The starting design is a 123-residue nanobody that sits against an archaeal riboflavin kinase, from Candidatus Thermoplasmatota, mainly through its CDR3 loop.

Target sequence: MILEGVVVSGLGRGGHFLSIPHYRRLLSEITGFEPYPGTLNVLVGRDRALSAVLRGLRIPEAVVDGRTYGGAWLAPVEIVGNPEIPAWAILPDRSAHPDQLEIISDRNLRRALGLRDGDRILLRVKSI

Starting nanobody: QVQLQESGGGLVQAGSSLRLACAATGSTFIINSMGWYRQAPGKQRGMVAIIRRSGKAKYADSVKGRFTISRDNAKNTVYLQMNSLKPEDTATYYCHAFQYTIIGGIVIVREYWGQGTQVTVSS

Predicted complex (target, then binder):
């Protein structure tokens, strides 16, 4: 499955899922890399965002120290043209923008790819 | 389910060495990371060292260069070699294990704690 998306701003709060130590540790173990503490937000539309991750992995909600944290769907992706850069798409349950995917990597993807808001990016959704 | 059994604690003089071990039993799934935390009276439990299944390790700044964590994946056992012990290393040392598995596309996370082993370092 190939997605075309538009790079958008996360209003400085991108990567909220990564800010939670429980999920950050889990993502580090699942992906095999230490996530850069920020996401590339990519507008793809709600139906395409959901279709991209529904066959991926489900992280259910969790209770950590008496607090309930929402879960997420996640899937590995290839950045078309840059297959060497590791990346995963995340769709958090409590996203304010369910038409966007949050892309994580071991590096700042905006900087590594020279991306700005409004730029187009192609992602190939990978099988687990 | 998974049980963690610590060993190797004790009372030693400053400058001495100790080796802690923690064996994990009862798991049918891979244990992704294992480690050691410590808690002194009146203090919060803090990370000492964590080691992934790959062997990649992380240490608290206060123990770098003095402590070495290692693991035997076949035995699901983690070790902490503690050299140049100081009185401030006195604490209860707790083994910790972090495990995830995937069942039907769902990630299941479990964490386990040992009962703790006392390390006391006298002047």
């Amino acid at each position: 499955m190939i997605l075309e998306g538009v790079v958008v701003s996360g209003l400085g709060r991108g990567g909220h899922f990564l800010s939670i130590p429980h999920y950050r540790r889990l993502l580090s173990e699942i992906t095999g890399f230490e996530p850069y503490p920020g996401t590339l937000n990519v507008l793809v539309g709600r139906d395409r965002a959901l279709s991209a991750v529904l066959r991926g992995l489900r992280i259910p909600e969790a209770v950590v120290d008496g607090r309930t944290y929402g879960g997420a769907w996640l899937a590995p992706v290839e950045i078309v043209g840059n297959p060497e850069i590791p990346a995963w798409a995340i769709l958090p349950d409590r996203s304010a923008h369910p038409d966007q995917l949050e892309i994580i990597s071991d590096r700042n993807l905006r900087r590594a790819l020279g991306l700005r808001d409004g730029d187009r990016i192609l992602l190939r959704v990978k099988s687990i | 389910q998974v049980q963690l059994q610590e060993s190797g604690g004790g009372l030693v003089q400053a400058g001495s060495s100790l080796r802690l071990a923690c064996a994990a039993t009862g798991s049918t799934f891979i244990i992704n990371s294992m480690g050691w935390y410590r808690q002194a009276p009146g203090k919060q439990r803090g990370m000492v060292a964590i080691i992934r299944r790959s062997g990649k390790a992380k240490y608290a700044d206060s123990v770098k260069g003095r402590f070495t964590i290692s693991r035997d994946n076949a035995k699901n056992t983690v070790y902490l070699q503690m050299n140049s012990l100081k009185p401030e290393d006195t604490a209860t040392y707790y083994c910790h294990a972090f495990q995830y598995t995937i069942i039907g596309g769902i990630v299941i996370v479990r964490e386990y704690w040992g009962q703790g082993t006392q390390v006391t370092v006298s002047s």

Numbering runs sequentially along each chain, not by an antibody scheme. Nothing here has been made or assayed, so all structures and binding effects are predictions.

In CDR3, Phe98, Tyr100 and Val109 cover a helical stretch of the target running from His22 to Ile30, where Glu111 forms a salt bridge with the target's Arg25. Ile102, Ile106 and Val107 rest on the target's Leu57 to Pro60 segment, and Gly105 and Val107 hydrogen-bond backbone to backbone with its Arg58. From CDR2, Arg52 reaches the target's Ser28 and Glu34.

The first design combines N32A, G105Y and V109I and is predicted to be deleterious. Originally Asn32 in CDR1 grazes the target's Glu29, Gly105 bonds to its Arg58, and Val109 lies on its His22 and Leu26. The variant has no reliable pose, so the loss cannot be assigned to one edit.

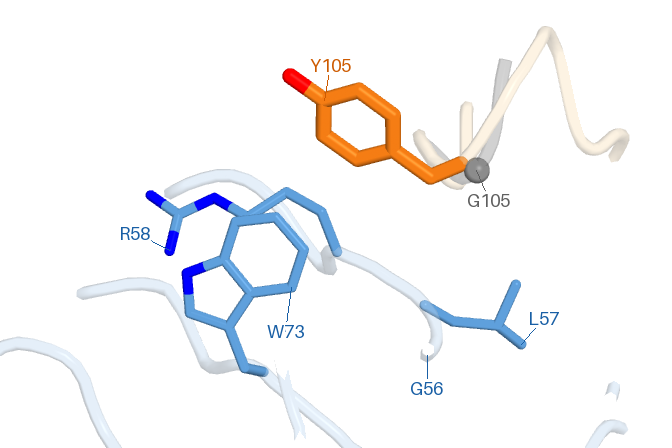
G105Y near the target's Gly56, Leu57, Arg58 and Trp73, with the old side chain gray, the new one orange and target residues blue. In every panel, a dashed line is a polar contact in that particular model; only those that persist from model to model count as bonds in the text.

F98L, G105L and I106V together are also predicted to be deleterious. They shrink the side chain covering the target's Arg25, Leu26 and Glu29, add bulk at the glycine, and trim the contact with its Arg58 and Pro60. Again the binder cannot be placed with confidence.

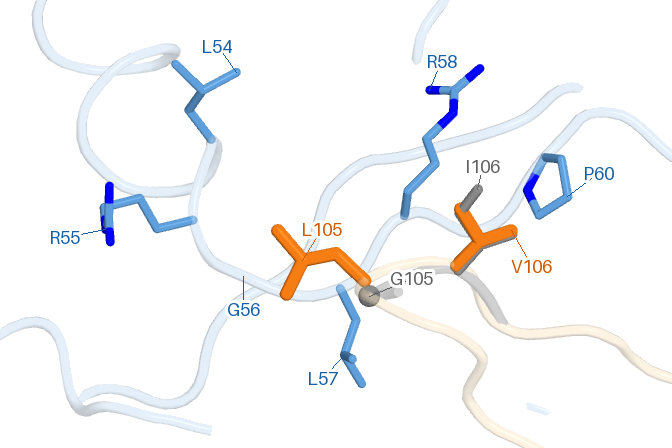
G105L and I106V beside target residues Leu54 to Arg58 and Pro60.

V107I alone is predicted to be neutral. Isoleucine keeps the backbone bond and the packing against the target's Leu26, Ile30, Leu57 and Arg58, losing only Ile59. This largely hydrophobic patch seems to tolerate the extra carbon, and the starting sequence remains the working design.

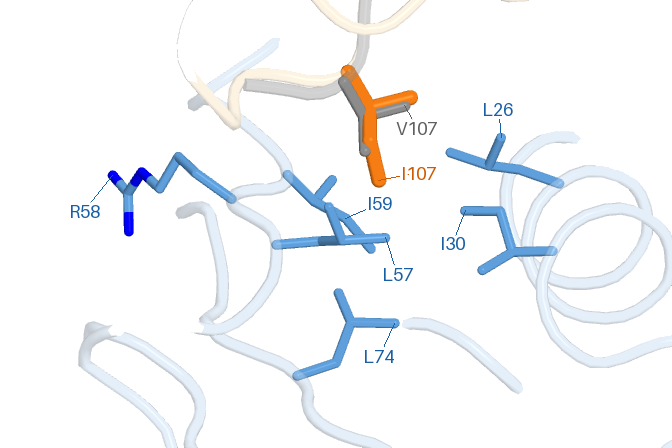
V107I among the target's Leu26, Ile30, Leu57, Arg58, Ile59 and Leu74.

For I106S, the predicted effect is deleterious. Isoleucine leans on the target's Arg58 and Pro60, whereas the serine variant finds no dependable pose. Serine may offer too little nonpolar surface, and it lacks the beta branch that favors an extended backbone.

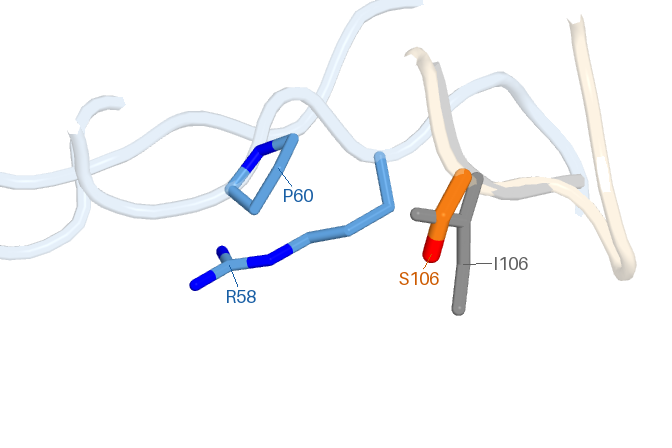
I106S next to the target's Arg58 and Pro60.

The combination of F29G, I106T and V109A is predicted to be strongly beneficial and becomes the working design. Binder position 29, in CDR1, has no lasting target contact either way. Thr106 keeps the target's Pro60 but releases Arg58, and Ala109 keeps its Leu26 but releases His22, which the binder's Glu111 now packs against. Smaller side chains may let the loop settle better, though the three edits share the credit.

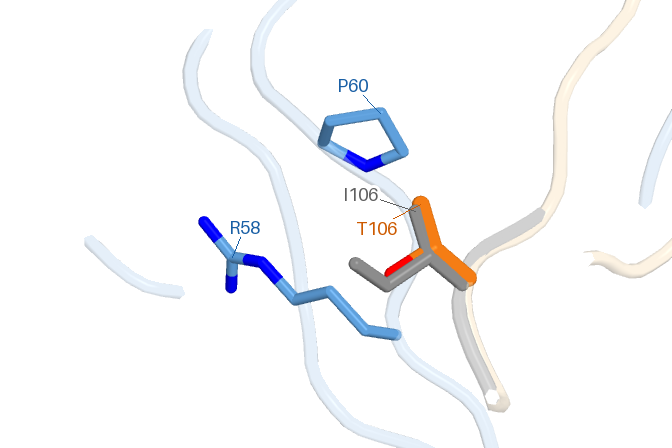
I106T with the target's Arg58 and Pro60.

With A57T, T106I and A109V, the prediction is strongly deleterious. Binder position 57, in CDR2, stays off the target. The two reversions recover their old contacts with the target's Arg58 and His22, while Glu111 stops packing on His22. This fits a preference for the smaller pair, although A57T clouds the comparison.

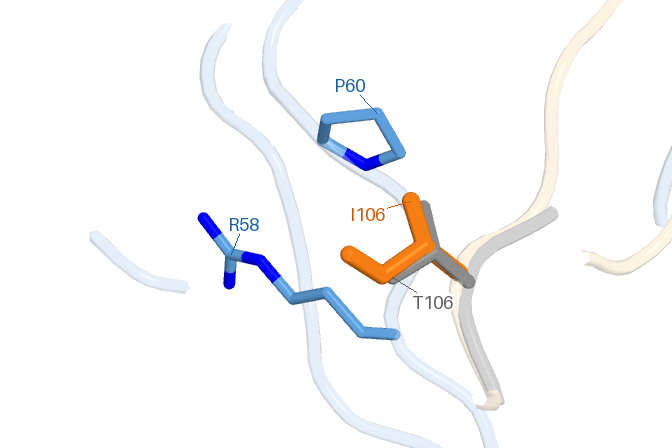
T106I alongside the target's Arg58 and Pro60.

Next come S33T, F98Y and Y100N, predicted to be strongly deleterious. In the working design, Ser33 of CDR1 hydrogen-bonds to the target's Glu29, and the two aromatic rings cover its Leu26 and neighboring residues. No convincing pose survives. Replacing Tyr100 with a small amide could strip hydrophobic cover, but that edit is not isolated.

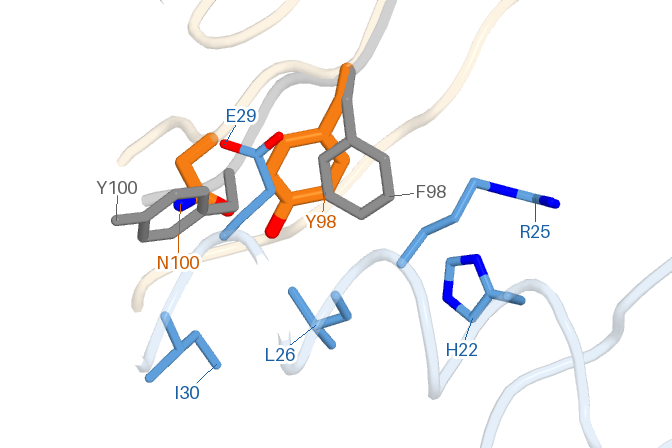
F98Y and Y100N, with the variant laid onto the earlier pose, by the target's His22, Arg25, Leu26, Glu29 and Ile30.

On its own, E111T is predicted to be strongly deleterious. Glutamate hydrogen-bonds to and packs against the target's His22 and pairs with its Arg25, while threonine only brushes Arg25. In this setting, the shorter, uncharged side chain apparently cannot replace those interactions.

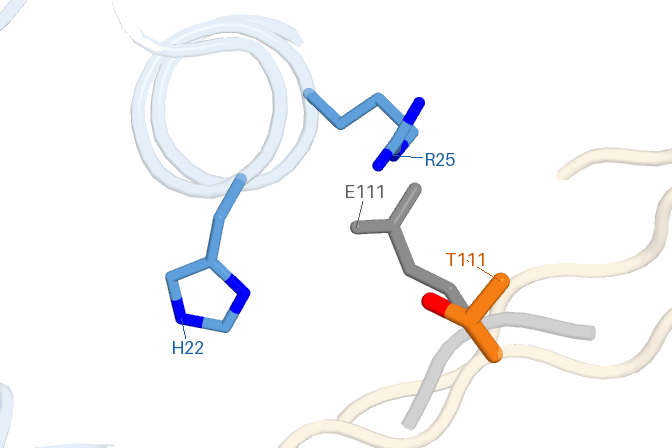
E111T facing the target's His22 and Arg25.

A design carrying S33N, R52Y and G105L is predicted to be strongly deleterious. Ser33 and Arg52 both engage the target's Glu29 in the working design, and Arg52 also bonds to the backbone of its Ser28. Tyrosine cannot supply that salt bridge, and leucine might crowd the backbone pairing at 105, but without a trustworthy pose both ideas are speculative.

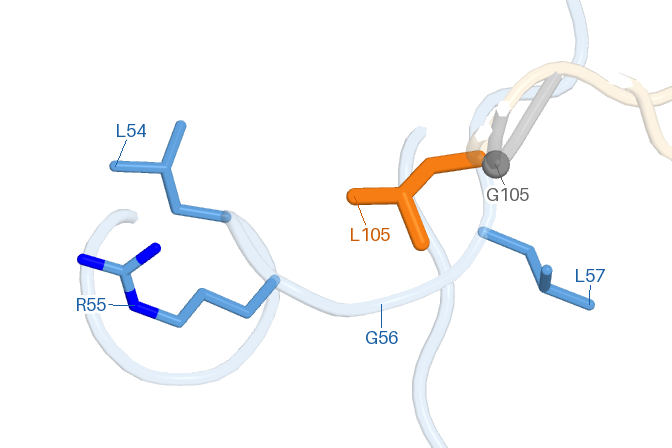
G105L near the target's Leu54, Arg55, Gly56 and Leu57.

V107I, now on the working design with Thr106 and Ala109, is predicted to be beneficial and is carried forward. It keeps the backbone bond to the target's Arg58 and the packing on Leu26, Ile30 and Leu57. It loses Ile59, while the binder's Tyr100 and Ala109 slip off Leu26, so the contacts do not explain the gain. The earlier edits may have made room for isoleucine.

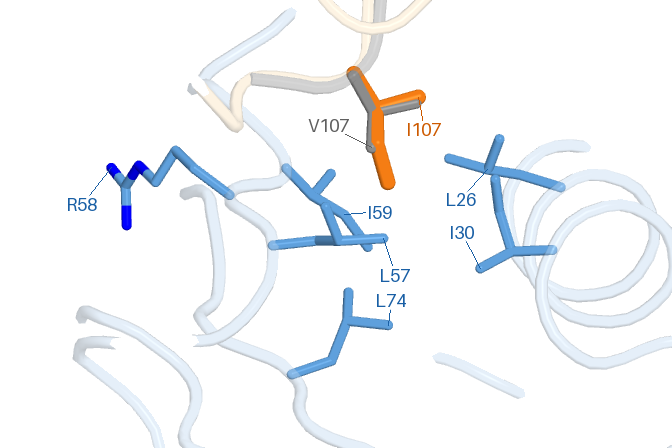
V107I surrounded by the target's Leu26, Ile30, Leu57, Arg58, Ile59 and Leu74.

Repeating E111T with Ile107 in place is predicted to be strongly deleterious. Once more, the hydrogen bond to the target's His22 and the salt bridge to its Arg25 give way to a glancing touch on Arg25.

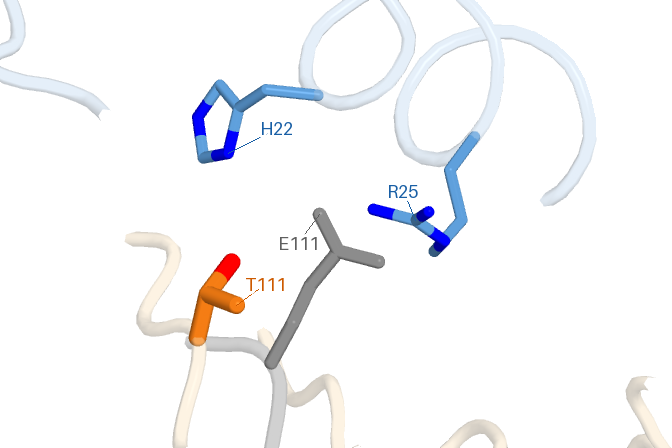
E111T beside the target's His22 and Arg25.

The set I30P, R52Q and F98W has a strongly deleterious predicted effect. It puts proline at a CDR1 position with no stable target contact, removes the charge that pairs with the target's Glu29, and enlarges the ring over its Arg25 and Leu26. The pose becomes uncertain, and any of the three could be responsible.

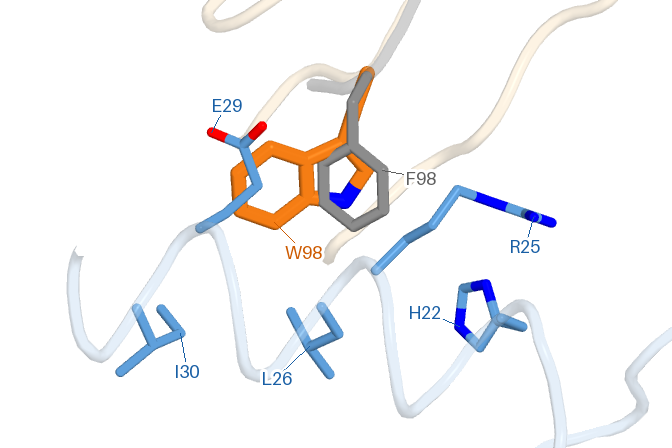
F98W, with the variant laid onto the earlier pose, against the target's His22, Arg25, Leu26, Glu29 and Ile30.

R52N by itself is predicted to be deleterious. Arginine bonds to the backbone of the target's Ser28 and forms a salt bridge with Glu29, whereas asparagine holds no consistent contact. The site probably needs arginine's reach, its charge, or both.

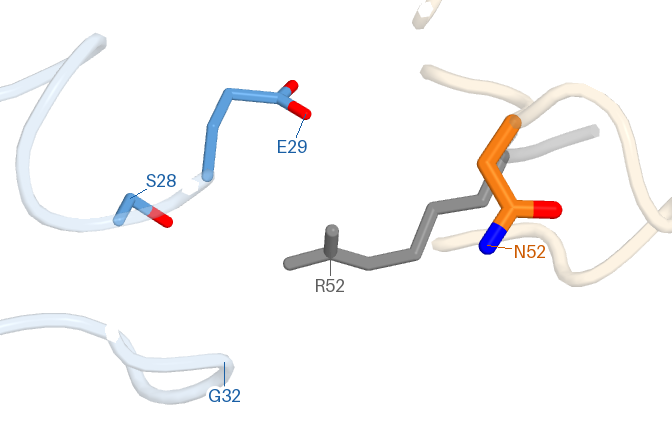
R52N near the target's Ser28, Glu29 and Gly32.

Taken together, S33N, I102P and G105N are predicted to be neutral and are not kept. Asn33 preserves the hydrogen bond to the target's Glu29, but Pro102 leaves its Leu57, and Asn105 trades the Arg58 backbone bond for light contact with Arg55 and Gly56. The pose shifts, bringing the binder's Tyr37 onto the target's Arg25 and its Arg45 into a salt bridge with the target's Asp65. These framework contacts may offset the losses.

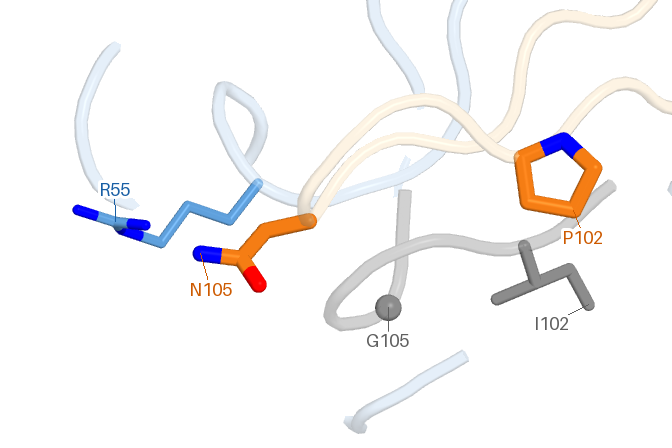
G105N and I102P near the target's Arg55, with the old binder laid onto the new pose.

F98L, G105R and E111T in combination are predicted to be beneficial, giving a new working design. Leu98 covers the target's Arg25, Leu26 and Glu29 as phenylalanine did. Arg105 keeps the Arg58 backbone bond, packs on the target's Arg55 despite their like charges, and bonds to its backbone. Thr111 has no salt bridge, but this time it holds the target's His22. The binder's Tyr37 and Ile50 also gain the target's Pro21 and Arg25, respectively, suggesting a slightly different seating that suits threonine.

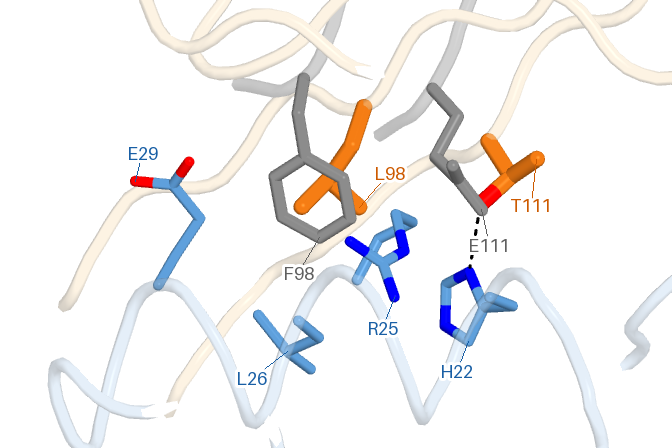
F98L and E111T with the target's His22, Arg25, Leu26 and Glu29.

The edits I50G, L98I and T111R are predicted to be strongly deleterious. Gly50 in CDR2 gives up the target's Arg25, and Ile98 loses its Leu26 and Glu29. Arg111 still bonds to the target's His22 and reaches Val64, but brings positive charge close to Arg25. The binder's Arg52 also loses its bonds to the target's Ser28. Thinner packing and repulsion may both contribute.

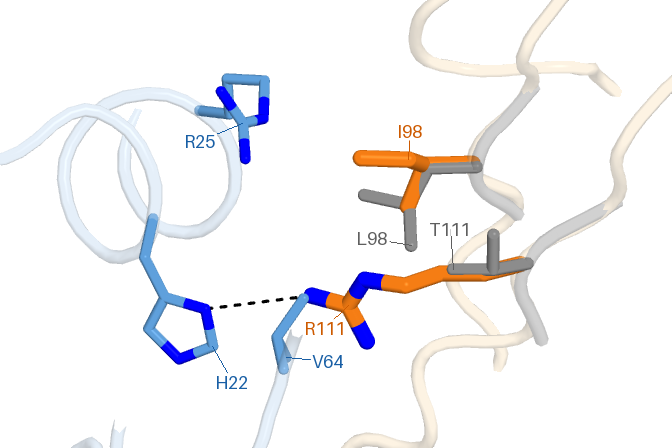
T111R and L98I by the target's His22, Arg25 and Val64, with the old binder laid onto the new pose.

The single reversion T111E is predicted to be deleterious. Glutamate keeps the target's His22 and restores the Arg25 salt bridge, yet the binder's Ile50 and His96 come off Arg25, and its Tyr37 leaves the target's Pro21. With Leu98 and Arg105 present, that packing appears to be worth more than the ion pair.

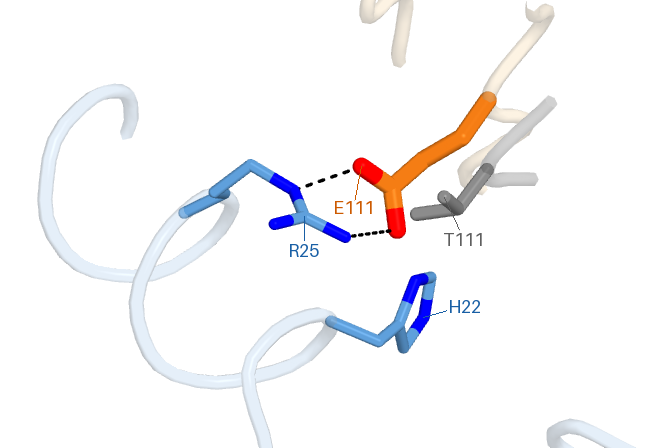
T111E opposite the target's His22 and Arg25.

For L98F, I102V and A109V, the predicted outcome is strongly deleterious. Phe98 misses the target's Glu29, Val102 only skims its Leu57, and Val109 spreads from Leu26 onto His22 and Val64. The binder's Tyr37 and Ile50 again lose their contacts, so added bulk at 98 and 109 may disturb the seating.

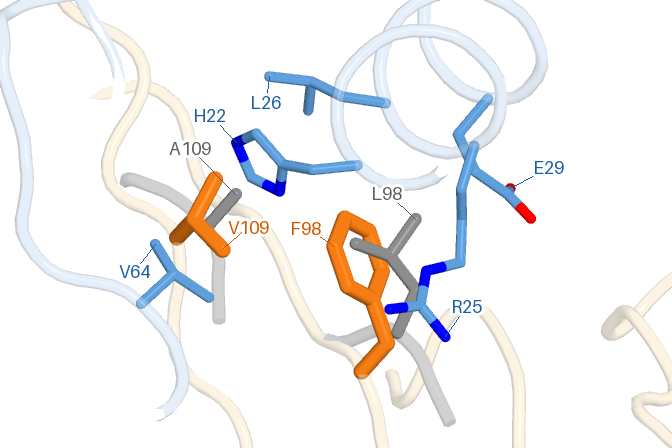
L98F and A109V among the target's His22, Arg25, Leu26, Glu29 and Val64.

The best design overall carries F29G, F98L, G105R, I106T, V107I, V109A and E111T. It is predicted to bind far better than the start, with a confidently modelled interface.

Final nanobody: QVQLQESGGGLVQAGSSLRLACAATGSTGIINSMGWYRQAPGKQRGMVAIIRRSGKAKYADSVKGRFTISRDNAKNTVYLQMNSLKPEDTATYYCHALQYTIIGRTIIARTYWGQGTQVTVSS

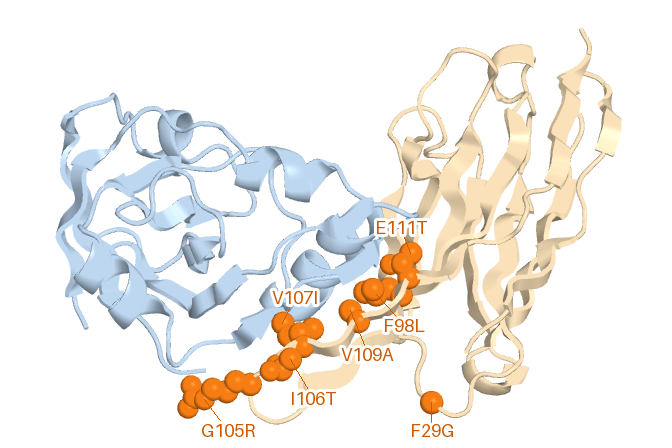
The whole final complex, with the target pale blue, the binder pale orange and side chains that differ from the start as orange spheres.

For this target, the predictions favor a CDR3 that pairs its backbone with the target's Arg58 and lays hydrophobic side chains over Leu26, Ile30 and Leu57. In the best design these are Leu98, Tyr100, Ile102 and Ile107, accompanied by a modest Thr106 on the target's Pro60 and a small Ala109. Binder position 52 prefers a long, positive arginine for the target's Ser28 and Glu29. Arginine is also accommodated at 105, where it bonds to the backbone of the target's Arg55.

Position 111 favors a side chain that hydrogen-bonds to the target's His22, and the choice depends on context: glutamate with Phe98 and Gly105, threonine with Leu98 and Arg105. The predictions argue against asparagine at 52 and, in the starting background, serine at 106. On weaker evidence from grouped edits, they also discourage larger rings at 98, leucine or tyrosine at 105, bulk at 109, and positive charge at 111 beside the target's Arg25.